The target was an HTH cro/C1-type domain-containing protein from Sinomicrobium.

Target sequence: MDKNDFNRLLGSFVKARRLERKWSQSVLAARAGNNYQNISAIERGEVSPTLYWICEKLAPALETDPKEFISELFSYMAKERAGRK

Starting nanobody, numbered sequentially along the chain: DVQLVESGGGLVNPGGSLRLSCAASGRISSDQVMGWFRQAPGKEREFVVAILRSYKFSDAVSLEGRFTISRDNAKNTVYLQINSLRPEDTAVYYCASEGDGGQNSGNPPELMDYWGQGTLVTVSS

Structure prediction before any mutation:
């Protein structure tokens, strides 16, 4: 999986988690200490967030243990790759 | 510029099932949210269910799992399976889709840029 594919899947994963909570991008941004334009870029797969930011800002903002967040992300990515037949 | 056309509505008895279809005139990426809404006579339009890649979103409590969305990318179509139909499910059902233009700050319905004209589902009382 190349970097662009990874970023798109991460972006849709973050978007799904936000939509489950019925939050706007501005709400997620405020919780993660970021602005909504950066959240939008992440969700569109245009940027690669650092591991630090994912573990220390994003996962806690989504009320998710960082270990579980990463585990769920990889399960999601595996499911999406398997569905590509 | 994308047009959505719903079909499959009709008159059904309580406890019955229907499958609604929504065909898009242009390609809609699996990264674009698609969903179903409904509007009963005299009520506000309400969110039913949406899909983003493998994620499905619904108000599971109020809908009791009776509404299932699926997407067929090869046919450029999204479906709504409605089971155990009740008289209160009588409504016009609308298909909606997120655009690719990047104004994605909200969630349904504000997230949706394209809307169909609707298909009527009537459940006899």
């Amino acid at each position: 999986m190349d970097k662009n594919d990874f970023n798109r899947l991460l972006g849709s994963f973050v978007k799904a988690r936000r939509l489950e909570r019925k939050w706007s991008q501005s709400v997620l941004a405020a919780r993660a200490g970021n602005n909504y334009q950066n959240i939008s870029a992440i969700e569109r797969g245009e940027v690669s967030p650092t591991l630090y930011w994912i573990c220390e800002k994003l996962a806690p903002a989504l009320e998710t243990d960082p270990k579980e967040f990463i585990s769920e992300l990889f399960s999601y990515m595996a499911k999406e790759r398997a569905g590509r037949k | 510029d994308v047009q959505l056309v719903e079909s499959g509505g009709g008159l059904v008895n309580p406890g019955g099932s229907l499958r609604l279809s929504c065909a898009a005139s242009g390609r809609i990426s699996s990264d674009q949210v698609m969903g179903w809404f409904r509007q009963a006579p005299g009520k506000e339009r309400e969110f039913v269910v949406a899909i983003l890649r493998s994620y499905k979103f619904s108000d599971a409590v109020s809908l009791e799992g009776r509404f299932t969305i699926s997407r067929d990318n090869a046919k450029n179509t999204v479906y709504l399976q409605i089971n155990s139909l009740r008289p209160e499910d009588t409504a016009v059902y609308y298909c909606a889709s997120e655009g690719d233009g990047g104004q994605n700050s909200g969630n349904p319905p504000e997230l949706m840029d394209y809307w169909g004209q609707g298909t009527l589902v009537t459940v006899s009382s």

All structures and outcomes were computed rather than measured, with each mutation's effect inferred from how a model rated the predicted interface.

The first mutant, S54K in CDR2, ranked lower than the starting design. The original serine hydrogen-bonded to target E80 through both its side chain and its backbone. Lysine might seem a natural partner for glutamate, but its charge sits at the end of a long chain and may not suit a place where a short hydroxyl already reached. The mutant could not be placed reliably on the target, so that explanation remained an inference.

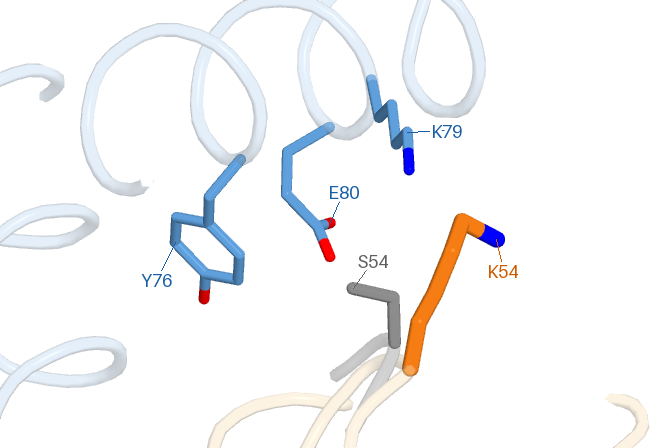
S54K beside target Y76, K79 and E80, with the old side chain in gray, the new one in orange and target residues in blue. Throughout, dashed lines are the polar contacts of just the one model drawn; the text follows the consensus of the predictions, so the two can differ.

G106D in CDR3 ranked higher than the starting design. Glycine had offered a backbone hydrogen bond to target R18, whereas aspartate hydrogen-bonded to target S24 and S26, including the S26 backbone. Hydroxyls and backbone amides are good donors for a carboxylate, which plausibly helped. Elsewhere, binder Y55 and N104 gained hydrogen bonds to target E20 and R44, respectively, while binder S105 and N107 lost theirs to target Q25 and K22. G106D was carried forward.

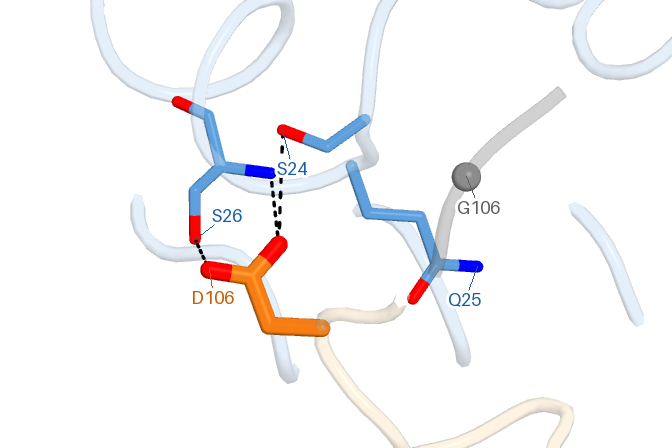
G106D with target S24, Q25 and S26, the old binder superimposed on the new pose.

Predicted affinity was far lower for V33I/L52S/Y55D/N107F than for the best design so far. Binder L52 had rested against target S12, K15 and A16, and binder Y55 against F13, A16, R17, E20 and Y76. V33 in CDR1 and N107 in CDR3 had only grazed the target. Making two large CDR2 side chains small and polar could have removed important packing, but no dependable pose emerged, and the loss could not be assigned to any one mutation.

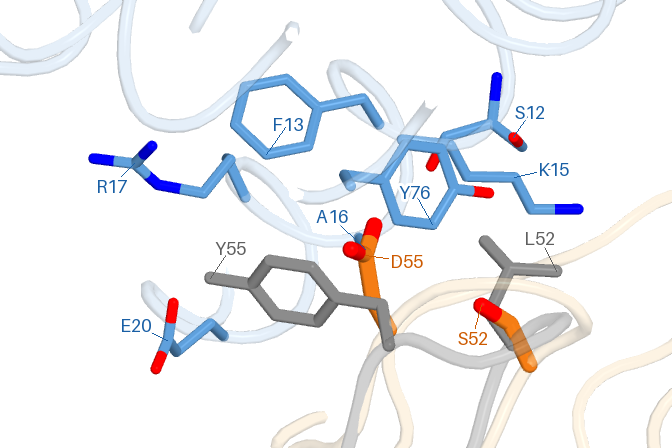
Y55D and L52S overlaid on the earlier design's pose, with target residues including F13, K15, A16 and Y76.

S30R/S54T/S105T/D106G ranked higher than the G106D design. In CDR2, T54 kept serine's hydrogen bonds to target E80 and its packing on K79, and added packing on E80, consistent with threonine's extra methyl group. In CDR1, R30 came near the similarly charged target R84, where serine had made no lasting contact.

In CDR3, restoring G106 gave up the bonds to target S24 and S26, while the T105 backbone bonded to target R18. Binder N104 traded its bond to target R44 for one to the Q25 backbone, and binder D59 gained a salt bridge with target K22. No single mutation could take the credit, and the whole set was kept.

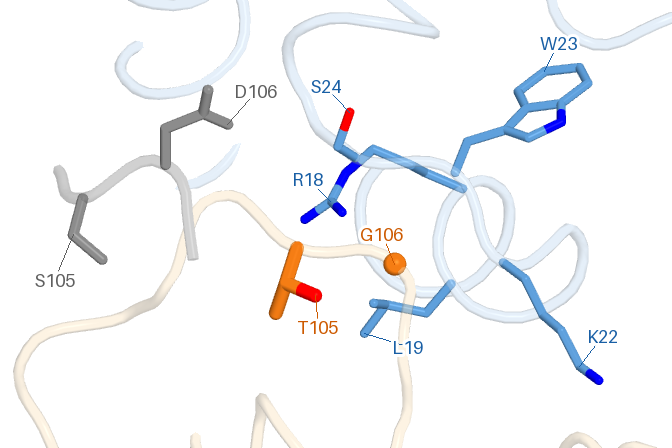
D106G and S105T near target R18, L19, K22, W23 and S24, the old binder superimposed on the new pose.

Y55F in CDR2 was expected to hurt relative to this new best. Tyrosine had hydrogen-bonded to target R17 and E20 while lying against F13, A16 and Y76. Phenylalanine preserved the hydrophobic contacts but lost the polar ones, so it may have retained the bulk of a ring without the hydroxyl's compensation. Among other changes, binder T54 lost its backbone bond to target E80, while binder R30 gained a salt bridge there. The mutation was dropped.

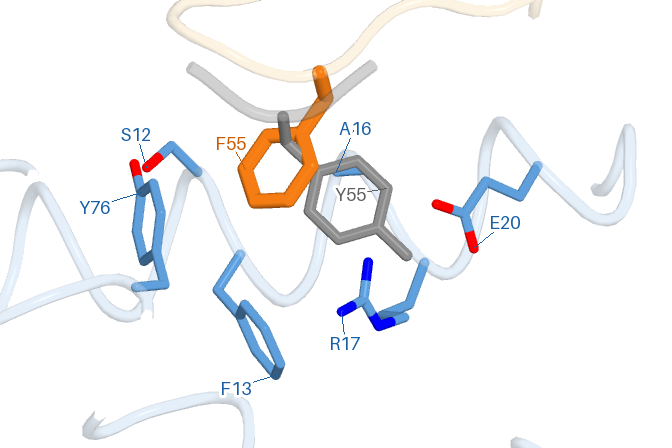
Y55F among target F13, A16, R17, E20 and Y76.

Y55L, at the same position, ranked higher than the tyrosine version. Leucine also gave up the bonds to target R17 and E20 and touched F13, A16 and Y76, just as phenylalanine had, so those contacts alone did not explain the difference. A smaller, branched side chain may have fitted this hydrophobic patch more comfortably. Binder D31 also gained packing and a salt bridge with target R8, and binder R30 no longer sat near target R84. This mutant became the best design so far.

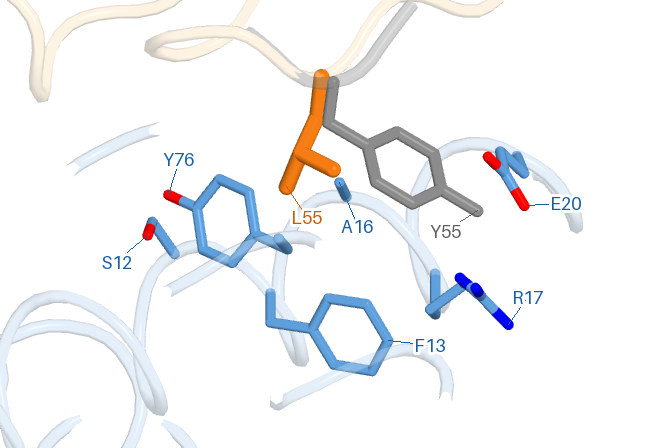
Y55L among target F13, A16, R17, E20 and Y76.

With D31S in CDR1, predicted affinity was far lower than for the Y55L design. Aspartate had lain against target R8 and paired with its positive charge. Serine can make hydrogen bonds but cannot supply that ion pair, which suggested a role for the acid here. The modelled complex was too uncertain to show what serine did instead.

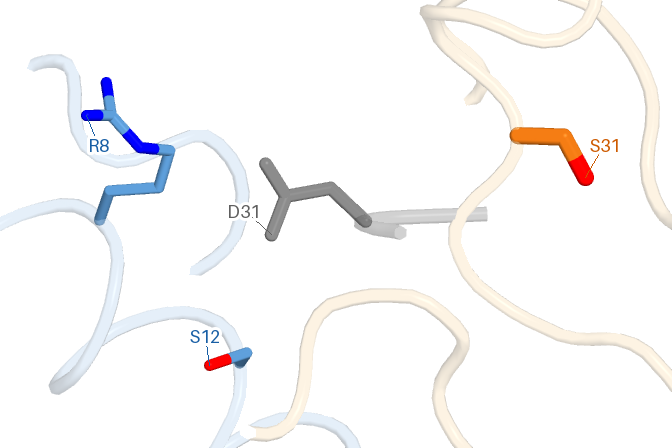
D31S overlaid on the earlier design's pose, beside target R8 and S12.

L55R in CDR2 ranked far lower than the best design so far. Like leucine, arginine reached target F13, A16 and Y76, and it even added a salt bridge with E20. However, it also brought a positive charge close to target R17, while binder F57 lost contact with target A16 and binder N104 let go of target Q25. Repulsion and the cost of placing a charge against a hydrophobic patch probably outweighed the new ion pair.

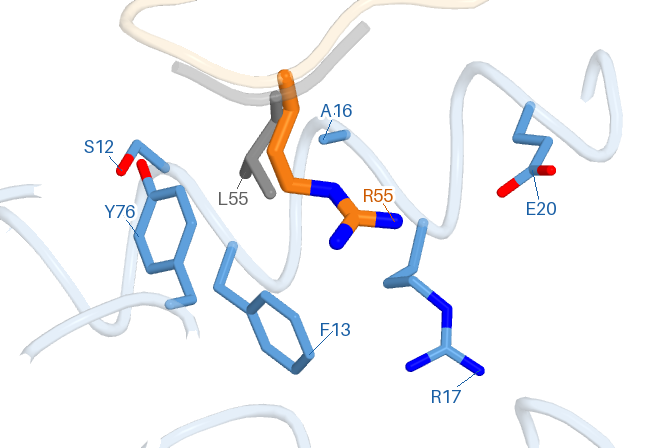
L55R with target F13, A16, R17, E20 and Y76.

In CDR3, N104W was expected to hurt badly. Asparagine had hydrogen-bonded to the backbone of target Q25 and S26 and to the S26 side chain, while nestling against Q25 and Y36. Tryptophan merely brushed Q25, and the salt bridge from binder D31 to target R8 disappeared too. A compact amide can both donate and accept hydrogen bonds, and the large indole apparently could not replace it at this polar site.

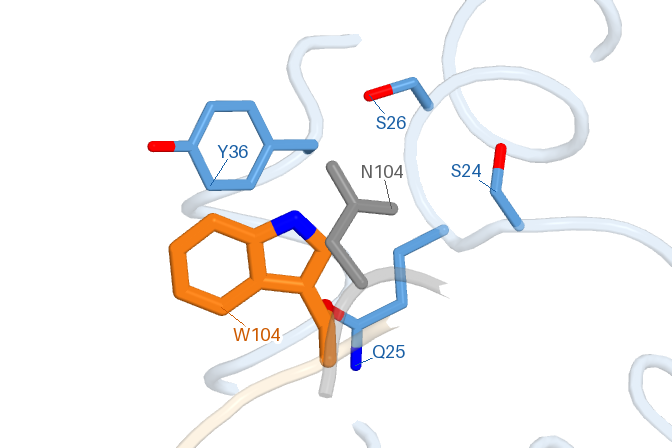
N104W near target S24, Q25, S26 and Y36.

The CDR1 mutant D31L ranked far below the best design so far. Leucine branches much as aspartate does, but has no charge with which to maintain the salt bridge to target R8. No trustworthy pose was obtained. With both a polar and a hydrophobic neutral replacement faring poorly, the carboxylate looked like the useful feature.

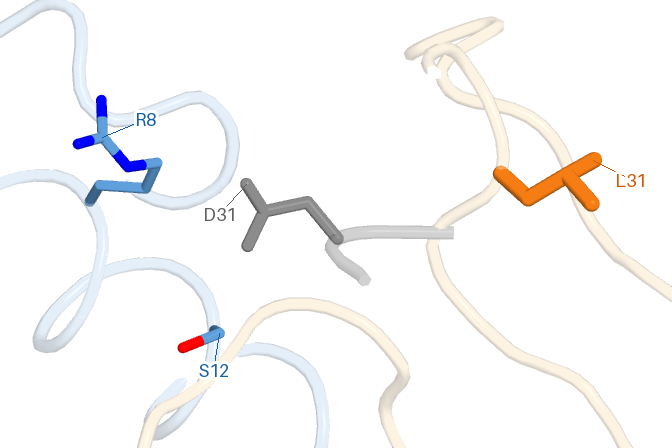
D31L overlaid on the earlier design's pose, beside target R8 and S12.

R53A in CDR2 lowered predicted affinity. Arginine had been close to the like charge of target R8, but it also lay against L9 and E80 and formed a salt bridge with E80. Alanine touched only target Y76. Any relief from repulsion seemed to be worth less than the packing and charge pairing of the long side chain, and R53 stayed.

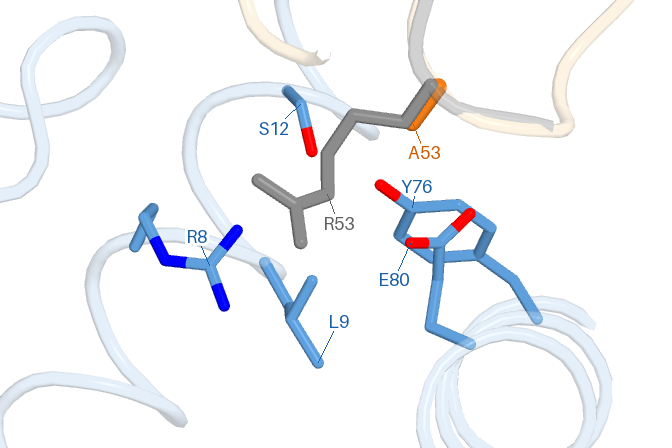
R53A with target R8, L9, S12, Y76 and E80.

Further along CDR2, D59F was expected to hurt substantially. Aspartate had formed a salt bridge with K22 in a target loop, an interaction phenylalanine cannot make. Losing that pairing was a plausible cause, although the mutant's position on the target was too doubtful for new contacts to be read.

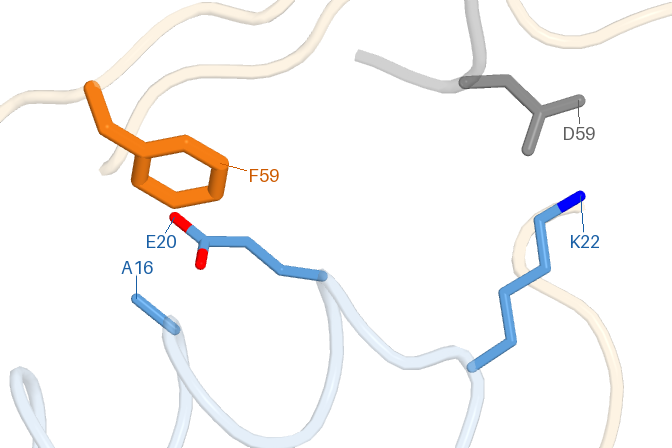
D59F overlaid on the earlier design's pose, near target A16, E20 and K22.

L52N, also in CDR2, ranked far lower. Leucine had sat against S12, K15 and A16 on a target helix, whereas asparagine only skimmed S12 and K15. The two side chains are similar in size, but an amide is a poor match for alanine's methyl group and lysine's hydrocarbon stem. Binder D31 also lost its salt bridge to target R8, and binder T105 replaced N104 against target Q25. The result suggested that nonpolar packing at position 52 mattered.

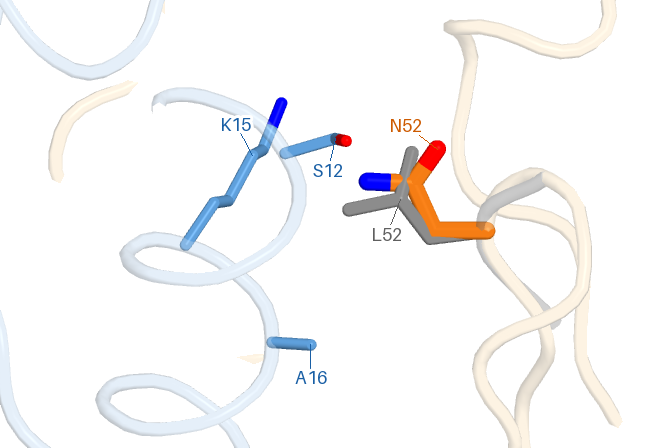
L52N against target S12, K15 and A16.

K56I in CDR2 left predicted affinity about the same. Lysine had made only glancing contact with target E20, and isoleucine made no consistent contact at all. Despite lying between two interface residues, this side chain seemed to contribute little. The mutation was not adopted.

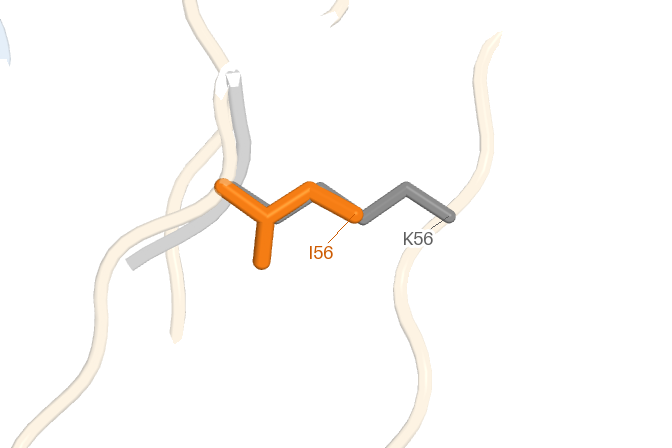
K56I, with no target residue close enough to be drawn.

The CDR1 mutant R30V ranked about level with the best design so far. Arginine had formed a salt bridge with target E80, while valine found no steady partner. That bridge may have been dispensable because binder R53 and T54 also engaged E80. Binder D31 lost its contacts with target R8 as well, so that ion pair alone could not explain the large penalties for replacing D31. R30 was retained.

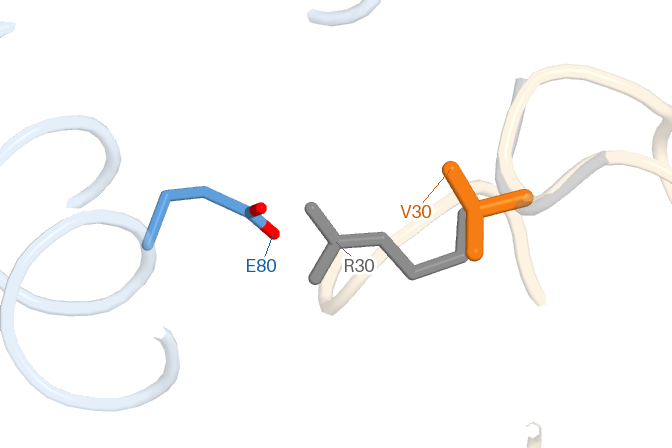
R30V beside target E80.

Predicted affinity fell sharply with V33W in CDR1. Valine had lightly touched target K15 and L19. Tryptophan made fuller contact with L19, but the binder shifted and its N104 lost the hydrogen bonds to target Q25 and S26. The larger side chain probably had too little room, gaining local packing at the expense of the CDR3 fit.

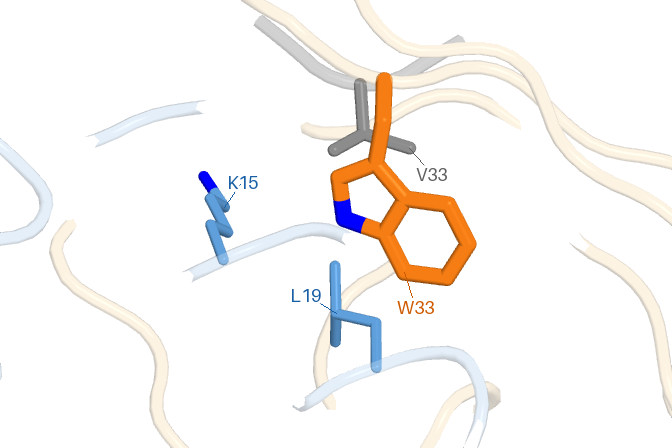
V33W beside target K15 and L19.

R53N in CDR2 ranked lower than the best design so far. Asparagine hydrogen-bonded to target S12 and Y76 and rested against Y76 and E80, but lacked arginine's contact with L9 and salt bridge with E80. Alanine had lost the same interactions, which supported the inference that length and positive charge were useful here.

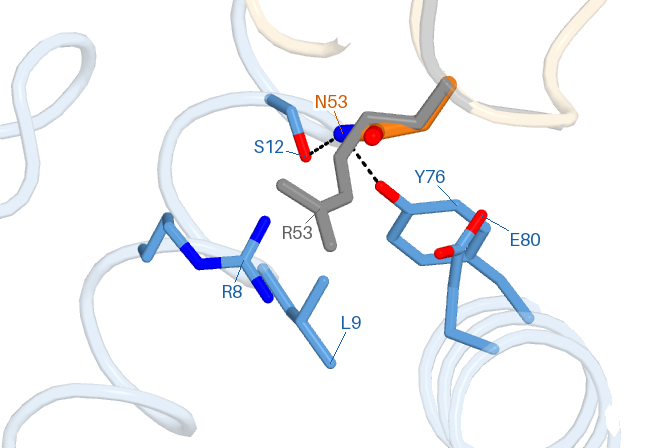
R53N with target R8, L9, S12, Y76 and E80.

N104R in CDR3 was expected to hurt. In place of asparagine's hydrogen bonds to target Q25 and S26, arginine made only faint contact with R18 and Q25. Neighboring binder T105 picked up a backbone bond to target Q25 and packing on Q25 and Y36, which may explain why the penalty was milder than with tryptophan. N104 stayed.

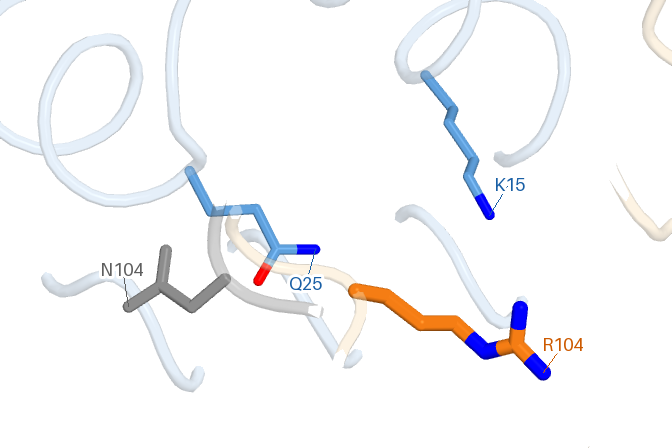
N104R near target K15 and Q25, the old binder superimposed on the new pose.

The best design overall was the one reached with Y55L, which differed from the start by S30R/S54T/Y55L/S105T. It ranked far higher than the starting nanobody, and its interface was predicted with confidence.

Final sequence: DVQLVESGGGLVNPGGSLRLSCAASGRISRDQVMGWFRQAPGKEREFVVAILRTLKFSDAVSLEGRFTISRDNAKNTVYLQINSLRPEDTAVYYCASEGDGGQNTGNPPELMDYWGQGTLVTVSS

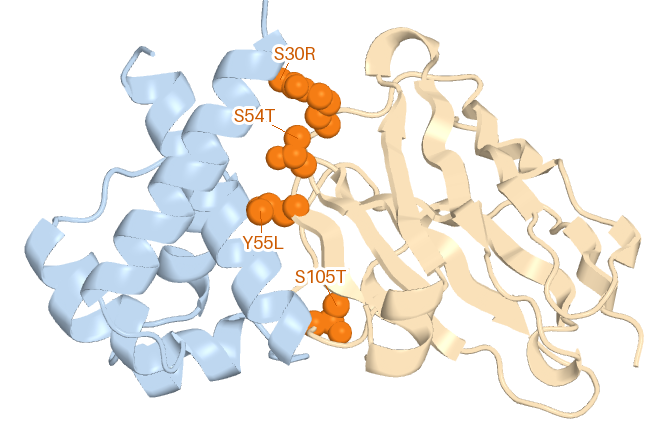
The final complex, with the target in pale blue, the binder in pale orange and side chains that differ from the start as orange spheres.

Against this target, the predictions favored a hydrophobic CDR2 center: binder L52 against target S12, K15 and A16, and binder L55 against F13, A16 and Y76, where leucine outranked tyrosine, phenylalanine and arginine. Binder F57 and L111 covered target L19, and binder E98 paired with target K15, though these positions were never varied.

Around that center, they favored acids at binder positions 31 and 59, facing target R8 and K22, and arginine at 53 with a small hydroxyl side chain at 54, both facing target E80. In CDR3, they preferred a compact amide at 104 for hydrogen bonding to target Q25 and S26. The threonines at 54 and 105 arrived in a group, so their individual value remained uncertain, while positions 30 and 56 each tolerated a hydrophobic replacement. The predictions argued against making 52 polar, putting a charge at 55 or lysine at 54, removing the charges at 31, 53 or 59, and placing bulky side chains at 33 or 104.